# Exploring an antibody interface with acyl carrier protein

A glutamate in a loop of this gammaproteobacterial acyl carrier protein stood out in the binding site: an arginine, a lysine and a tyrosine of the starting antibody Fv all converged on it. The rest of the site combined more acidic residues with a hydrophobic stretch of helix.

Target sequence: MSKEILDLIAEAKEADEGSVNLGEQLDWDSIAVVTFMALLSERDISVSADGLNKCDTVDDVVALVAAKSA

Starting antibody: VH: EVQLVQSGAEVKKPGESLRISCKGSGYDSIRRYITWVRQMPGKGLEWMGRIYLKFSVKNYSPSFQGHVTISADKSISTAYLQWSSLKASDTAMYYCARKNRNKSGAFAYWGQGTLVTVSS VL: DIQMTQSPSSLSASVGDRVTITCRASQSISSKLNWYQQKPGKAPKLLIYAASSLQSGVPSRFSGSGSGTDFTLTISSLQPEDFATYYCQQSYNNLPITFGQGTKVEIK

Here is the predicted structure of the unmutated complex.
Amino acid sequence: MSKEILDLIAEAKEADEGSVNLGEQLDWDSIAVVTFMALLSERDISVSADGLNKCDTVDDVVALVAAKSA
Amino acid sequence: EVQLVQSGAEVKKPGESLRISCKGSGYDSIRRYITWVRQMPGKGLEWMGRIYLKFSVKNYSPSFQGHVTISADKSISTAYLQWSSLKASDTAMYYCARKNRNKSGAFAYWGQGTLVTVSS
Amino acid sequence: DIQMTQSPSSLSASVGDRVTITCRASQSISSKLNWYQQKPGKAPKLLIYAASSLQSGVPSRFSGSGSGTDFTLTISSLQPEDFATYYCQQSYNNLPITFGQGTKVEIK
């Protein structure tokens, strides 16, 4: 779960595989947010742009996704 | 193996429309951003924009916003670059490129290029 | 935006010469700097990634160094097939991705 989410963040950012780690700042733009939402929607996980835009760290995104997939 | 195959060279007149293509291959070919790069005759490489093929999520360089349209057809793993009305200044070589996942954001994969010539 | 400035814009050298090309970023980009070779009518080819890592299949006479703002591509012994234009590219951010203006290397 956690590793899968980290890999989706990296894909959405067009960043290197394995380059997104817990404890890091997200540092992503609005295009990455939209791509990430679509990747999650494919997996039947619905998060809002407002929710994602409030996230500051990788950990925030993982927590948000875990809450929505439970 | 990743390959990017572009459509053939085009000779057009000012005011005509044009769409050029870049077809990706290999497994997972649509879960990728495809980047468009312009190279004017005798000039350097210019980033134009990128598109995530599967979802058609895209962004443009400010220099190209409103001047070209980037689109995709995921069913054939293809990205497009399109002009509604060509100008002579659009004469250039156009490349598509894709980053390697493990090479620090380097573009390891390039199409062969599409030469677009716009003249009277 | 990050500006990438290459130096020189062109140079002439003899086969066997050591050739050095520099690339300067307008702000620190850590080691997120890649080098490409482009021959006339051909797509660019990746040579060096992450400032100093040699791409597979690239001859060992090519090397890269630097971090922060100042980067160097070196060809230790120039060969006839190295006649080309060389570009640096920053990968520190994607909006916009920027290339240096290029350095043309001609064989004397």

All structures and outcomes here are a model's predictions, plausible but never verified by measurement. Antibody residues carry H: (heavy chain) or L: (light chain), target residues have no prefix, and numbering runs sequentially along each chain. Each trial changed the incumbent, the best design so far, and was judged against it.

## Trial 1: H:K99→Y

H:K99→Y, in CDR-H3, sharply decreased predicted affinity. The lysine had rested against E14, the loop glutamate, but with tyrosine the model found no reliable binding arrangement. A bulky neutral ring probably suited this acidic spot less well than a flexible, positive side chain.

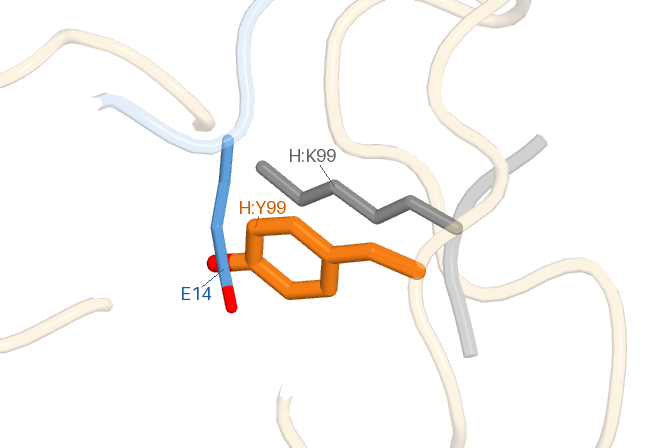
H:K99→Y beside E14, with the old side chain in gray, the new one in orange and the target residue in blue. These views use one predicted model apiece and draw its polar contacts as dashes; the description keeps to bonds found in a majority of the models.

## Trial 2: H:F55→R

With H:F55→R in CDR-H2, predicted binding was much weaker. Phenylalanine had lain against A38, L39 and E42 on the target helix, whereas the arginine variant could not be placed with confidence. Despite the nearby glutamate, positive charge apparently could not replace the ring's nonpolar packing.

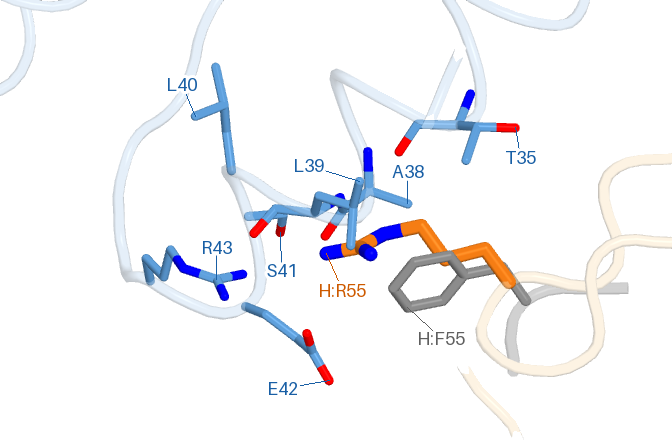
H:F55→R, laid onto the earlier pose, with target residues including A38, L39 and E42.

## Trial 3: H:V57→I

H:V57→I, also in CDR-H2, increased predicted affinity, and the variant became the incumbent. Valine had touched the target's V34; isoleucine kept that contact and also reached T35. Its extra carbon likely filled a little more space against the helix while preserving the branched, hydrophobic character of the position.

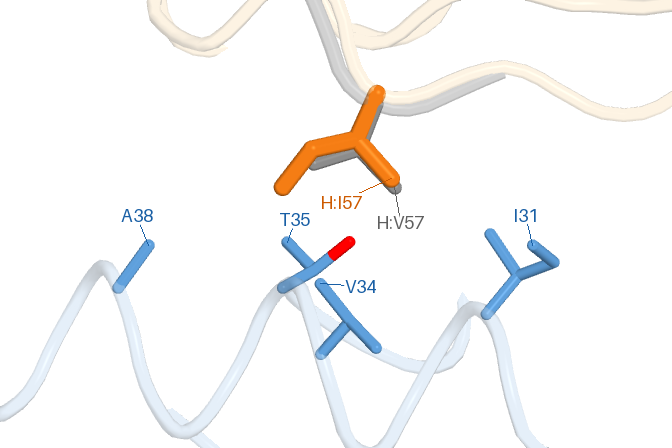
H:V57→I with target residues I31, V34, T35 and A38.

## Trial 4: H:K54→G

After H:K54→G in CDR-H2, predicted affinity fell steeply. The lysine had lain along E42 and formed a salt bridge with it, and no dependable complex emerged with glycine. Losing the charge pair may have been responsible, although glycine can also make a loop more flexible.

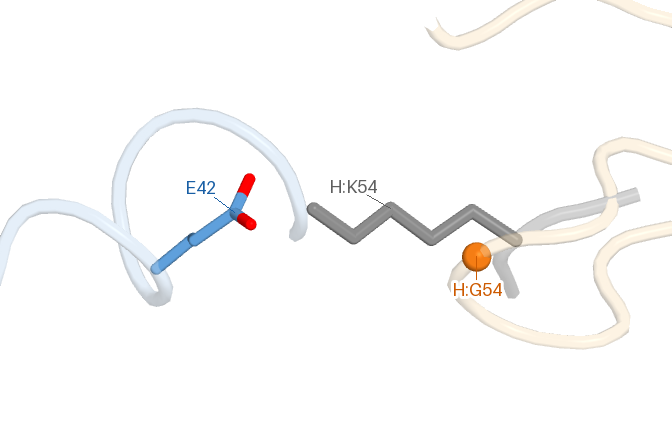
H:K54→G next to the target's E42.

## Trial 5: L:N94→R

L:N94→R, in CDR-L3, weakened predicted binding. Asparagine's hydrogen bond to the K13 backbone gave way to a salt bridge between arginine and D27, and H:K99 gained a salt bridge with E14. The new charge pairs seemingly did not make up for a short polar side chain fitted to the target's backbone.

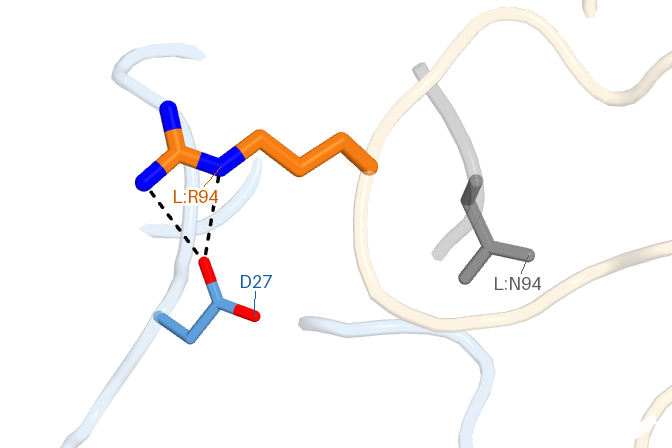
L:N94→R near D27, with the old antibody laid onto the new pose.

## Trial 6: H:F55→L

Predicted binding was far weaker with H:F55→L. The ring's contacts with A38, L39 and E42 gave way to an uncertain placement of the antibody. Since leucine is also nonpolar, the result suggested that this patch needed phenylalanine's size or flat shape as well as its hydrophobicity.

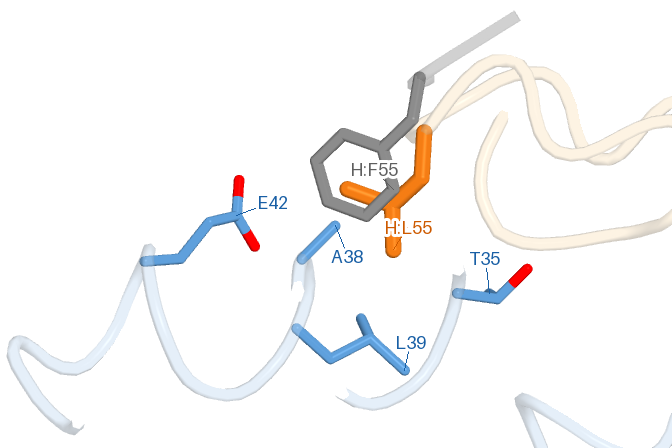
H:F55→L, laid onto the earlier pose, with the target's T35, A38, L39 and E42.

## Trial 7: H:S104→R

H:S104→R in CDR-H3 lowered predicted affinity. Both residues hydrogen-bonded to D16 through their own backbone, so the longer side chain added no steady contact. Elsewhere, H:K99 gained a salt bridge with E14, but L:N94 lost its bond to the K13 backbone, an exchange that may have been unfavorable.

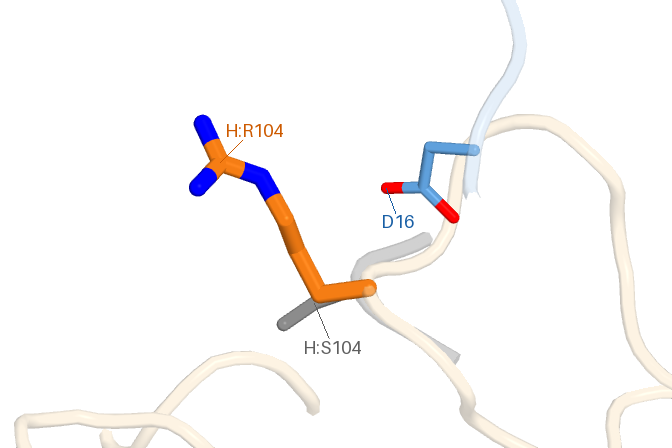
H:S104→R beside the target's D16.

## Trial 8: H:T35→D

H:T35→D, in CDR-H1, caused a large decrease in predicted affinity. The antibody's threonine had only grazed E14, yet aspartate left the model without a convincing complex. A carboxylate so close to that glutamate probably repelled it or disturbed the positive side chains around it.

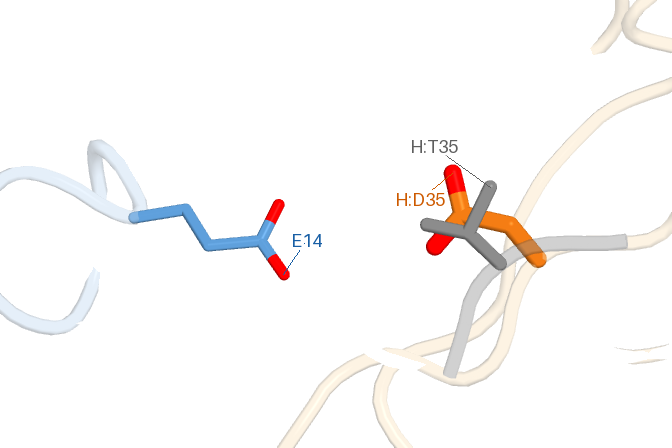
H:T35→D near the target's E14.

## Trial 9: H:G105→R

Predicted binding weakened with H:G105→R in CDR-H3. The backbone hydrogen bond to D16 survived, and H:K99 gained a salt bridge with E14, but the new arginine sat near the target's K13. Repulsion between them was a plausible cause, since even an acidic target has locally positive spots.

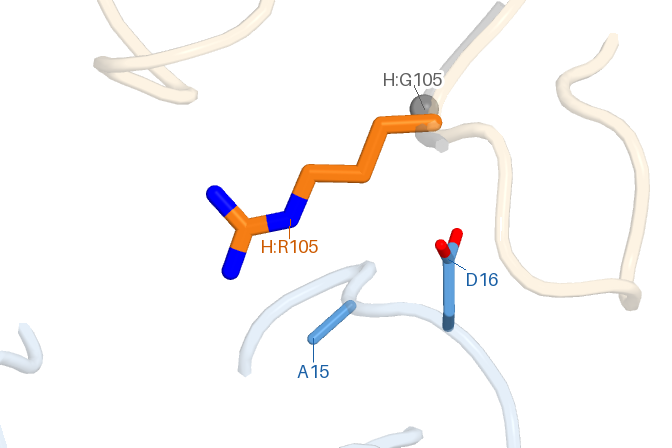
H:G105→R with target residues A15 and D16.

## Trial 10: H:R31→E

The charge reversal H:R31→E, in CDR-H1, decreased predicted affinity. Arginine had pressed against E11 and formed a salt bridge with it, despite lying near the target's R43; glutamate made no lasting contact. H:R32 took over the salt bridge and, with H:R101, packed against E11, apparently without fully compensating.

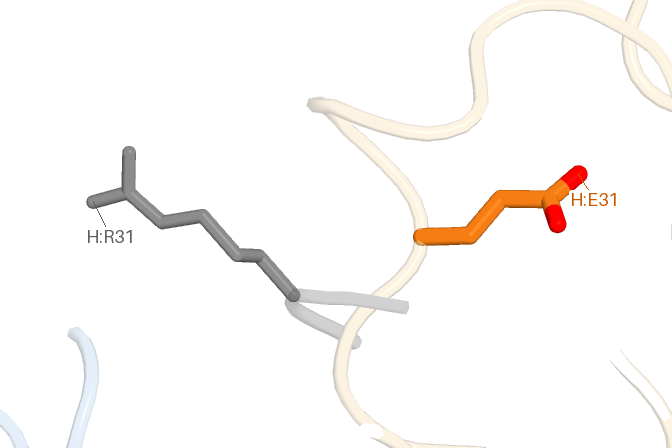
H:R31→E, with the old antibody laid onto the new pose and no target residue close enough to draw.

## Trial 11: L:L95→F

L:L95→F, in CDR-L3, strengthened predicted binding and joined H:V57→I in the incumbent. Leucine had packed against D29, which phenylalanine merely brushed. However, H:Y33 and H:R50 both gained contact with the hydrophobic I31. The benefit may therefore have been indirect, with the larger ring helping the heavy chain settle against the helix.

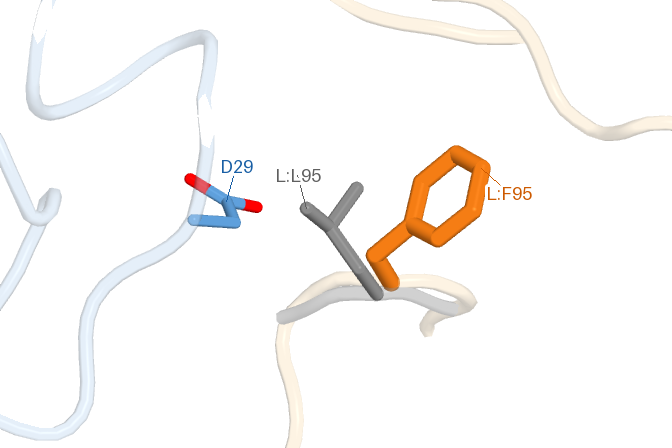
L:L95→F next to the target's D29.

## Trial 12: L:N94→T

With L:N94→T, predicted affinity decreased. Threonine only skimmed K13 and E14, losing asparagine's hydrogen bond to the K13 backbone, and the contacts of H:Y33 and H:R50 with I31 also disappeared. Together with the arginine trial, this suggested that asparagine's particular reach and geometry mattered.

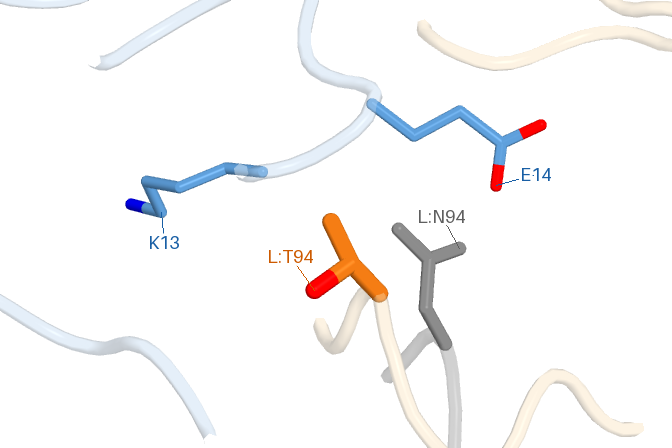
L:N94→T with target residues K13 and E14.

## Trial 13: H:K103→L

H:K103→L in CDR-H3 left predicted affinity about the same, and the incumbent stayed. Lysine and leucine each made only glancing contact with D16. The positive charge had probably contributed little, because it formed no steady pair with the aspartate.

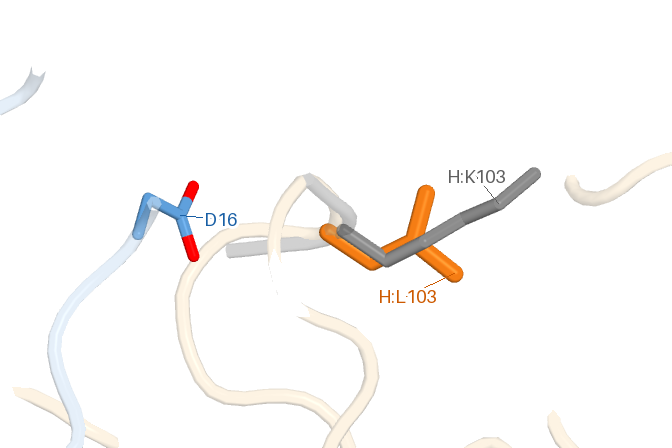
H:K103→L near the target's D16.

## Trial 14: H:R32→S

Predicted binding was essentially unchanged by H:R32→S in CDR-H1, and the change was not kept. Neither side chain engaged the target steadily. H:R101 gained a hydrogen bond to the A15 backbone and contact with E17, but these additions brought no evident benefit.

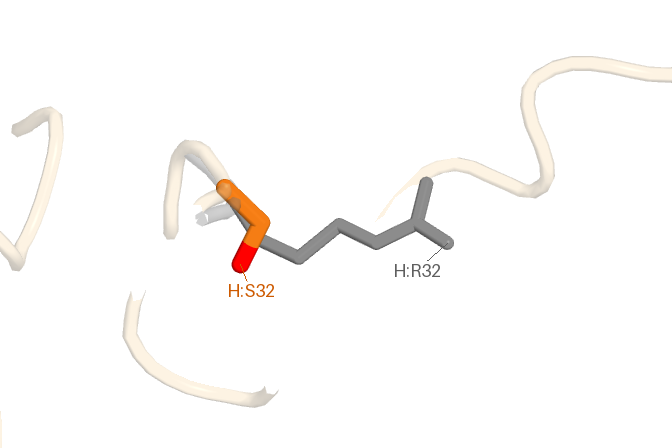
H:R32→S, with no target residue close enough to draw.

## Trial 15: H:F55→V

H:F55→V greatly reduced predicted affinity. Where phenylalanine had covered A38, L39 and E42, valine yielded no trustworthy binding mode. As with leucine, a smaller aliphatic side chain seemed unable to stand in for the broad ring.

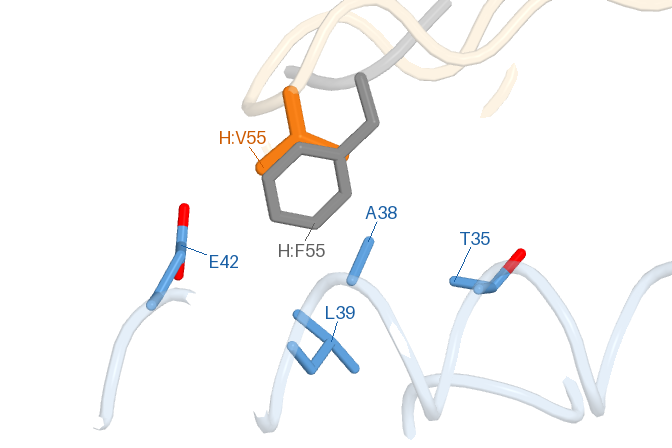
H:F55→V with the target's T35, A38, L39 and E42.

## Trial 16: H:K99→R

After H:K99→R, predicted affinity held roughly level, so the incumbent retained lysine. Arginine preserved the packing against E14 and added a salt bridge to it, while H:R101 gained contacts with the A15 backbone and E17. Set beside the tyrosine result, this implied that either long, positive side chain could serve.

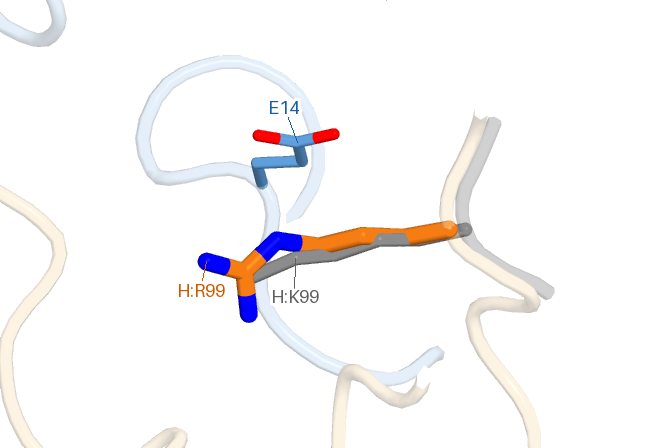
H:K99→R beside the target's E14.

## Trial 17: H:I34→L

H:I34→L, in CDR-H1, made no appreciable difference to predicted binding and was not carried forward. Neither residue had a persistent target contact. Exchanging these similarly sized hydrophobic side chains presumably left the binding surface intact.

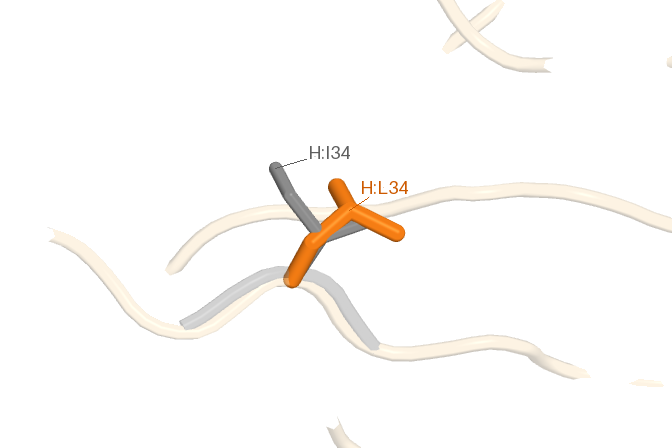
H:I34→L, with no target residue near enough to show.

## Trial 18: H:F55→W

H:F55→W made predicted binding much weaker. Tryptophan still lay against A38 and E42 and added a hydrogen bond to E42, while H:R101 gained a salt bridge with E17. Packing against L39 was lost, however. The larger ring may have fitted the helix poorly, though the contacts alone did not explain so large a drop.

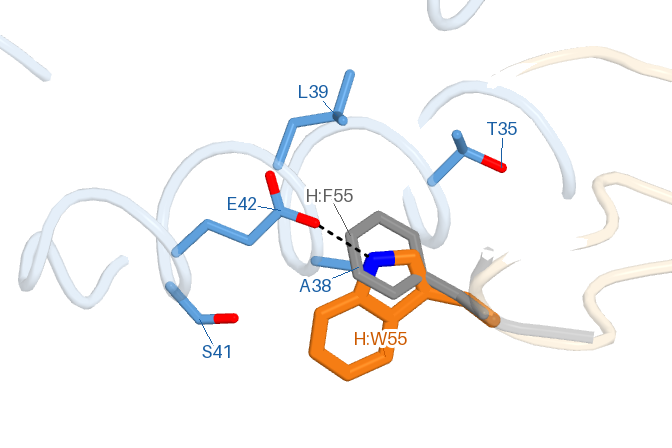
H:F55→W with the target's T35, A38, L39, S41 and E42.

## The final design

The best design carried H:V57→I / L:L95→F. Its predicted binding was much stronger than the starting antibody's, and its interface was modelled with confidence.

Final antibody: VH: EVQLVQSGAEVKKPGESLRISCKGSGYDSIRRYITWVRQMPGKGLEWMGRIYLKFSIKNYSPSFQGHVTISADKSISTAYLQWSSLKASDTAMYYCARKNRNKSGAFAYWGQGTLVTVSS VL: DIQMTQSPSSLSASVGDRVTITCRASQSISSKLNWYQQKPGKAPKLLIYAASSLQSGVPSRFSGSGSGTDFTLTISSLQPEDFATYYCQQSYNNFPITFGQGTKVEIK

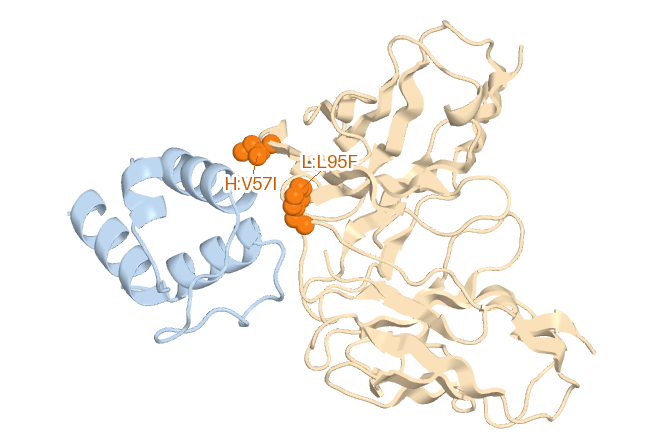
The final complex, with the target in pale blue, the antibody in pale orange and the side chains from H:V57→I / L:L95→F as orange spheres.

## What this target wants from a binder

Along the helix, the predictions favored closely fitted hydrophobic side chains. H:F55 covered A38, L39 and E42, and arginine, leucine, valine and tryptophan all fell far short there. H:I57 lay against I31, V34 and T35 in the final model, while H:K54 supplied a positive partner for E42. Phenylalanine was preferred to leucine at L:95, perhaps for its effect on neighboring packing.

Around the acidic residues, the predictions favored well-placed positive charges and hydrogen bonds: arginine at H:31 for E11, lysine or arginine at H:99 for E14, and asparagine at L:94 for the K13 backbone. H:Y33 against A12 and E14, H:R50 paired with E14 and D29, and H:Y52 and H:R101 at E11 also carried the modelled interface, though none was varied.

The predictions argued against acidic side chains at H:31 and H:35, and against adding arginine at L:94, H:104 or H:105. Positive charge appeared useful where it had a specific partner and spared existing contacts, and the predicted gains came from modestly enlarging hydrophobic residues at H:57 and L:95.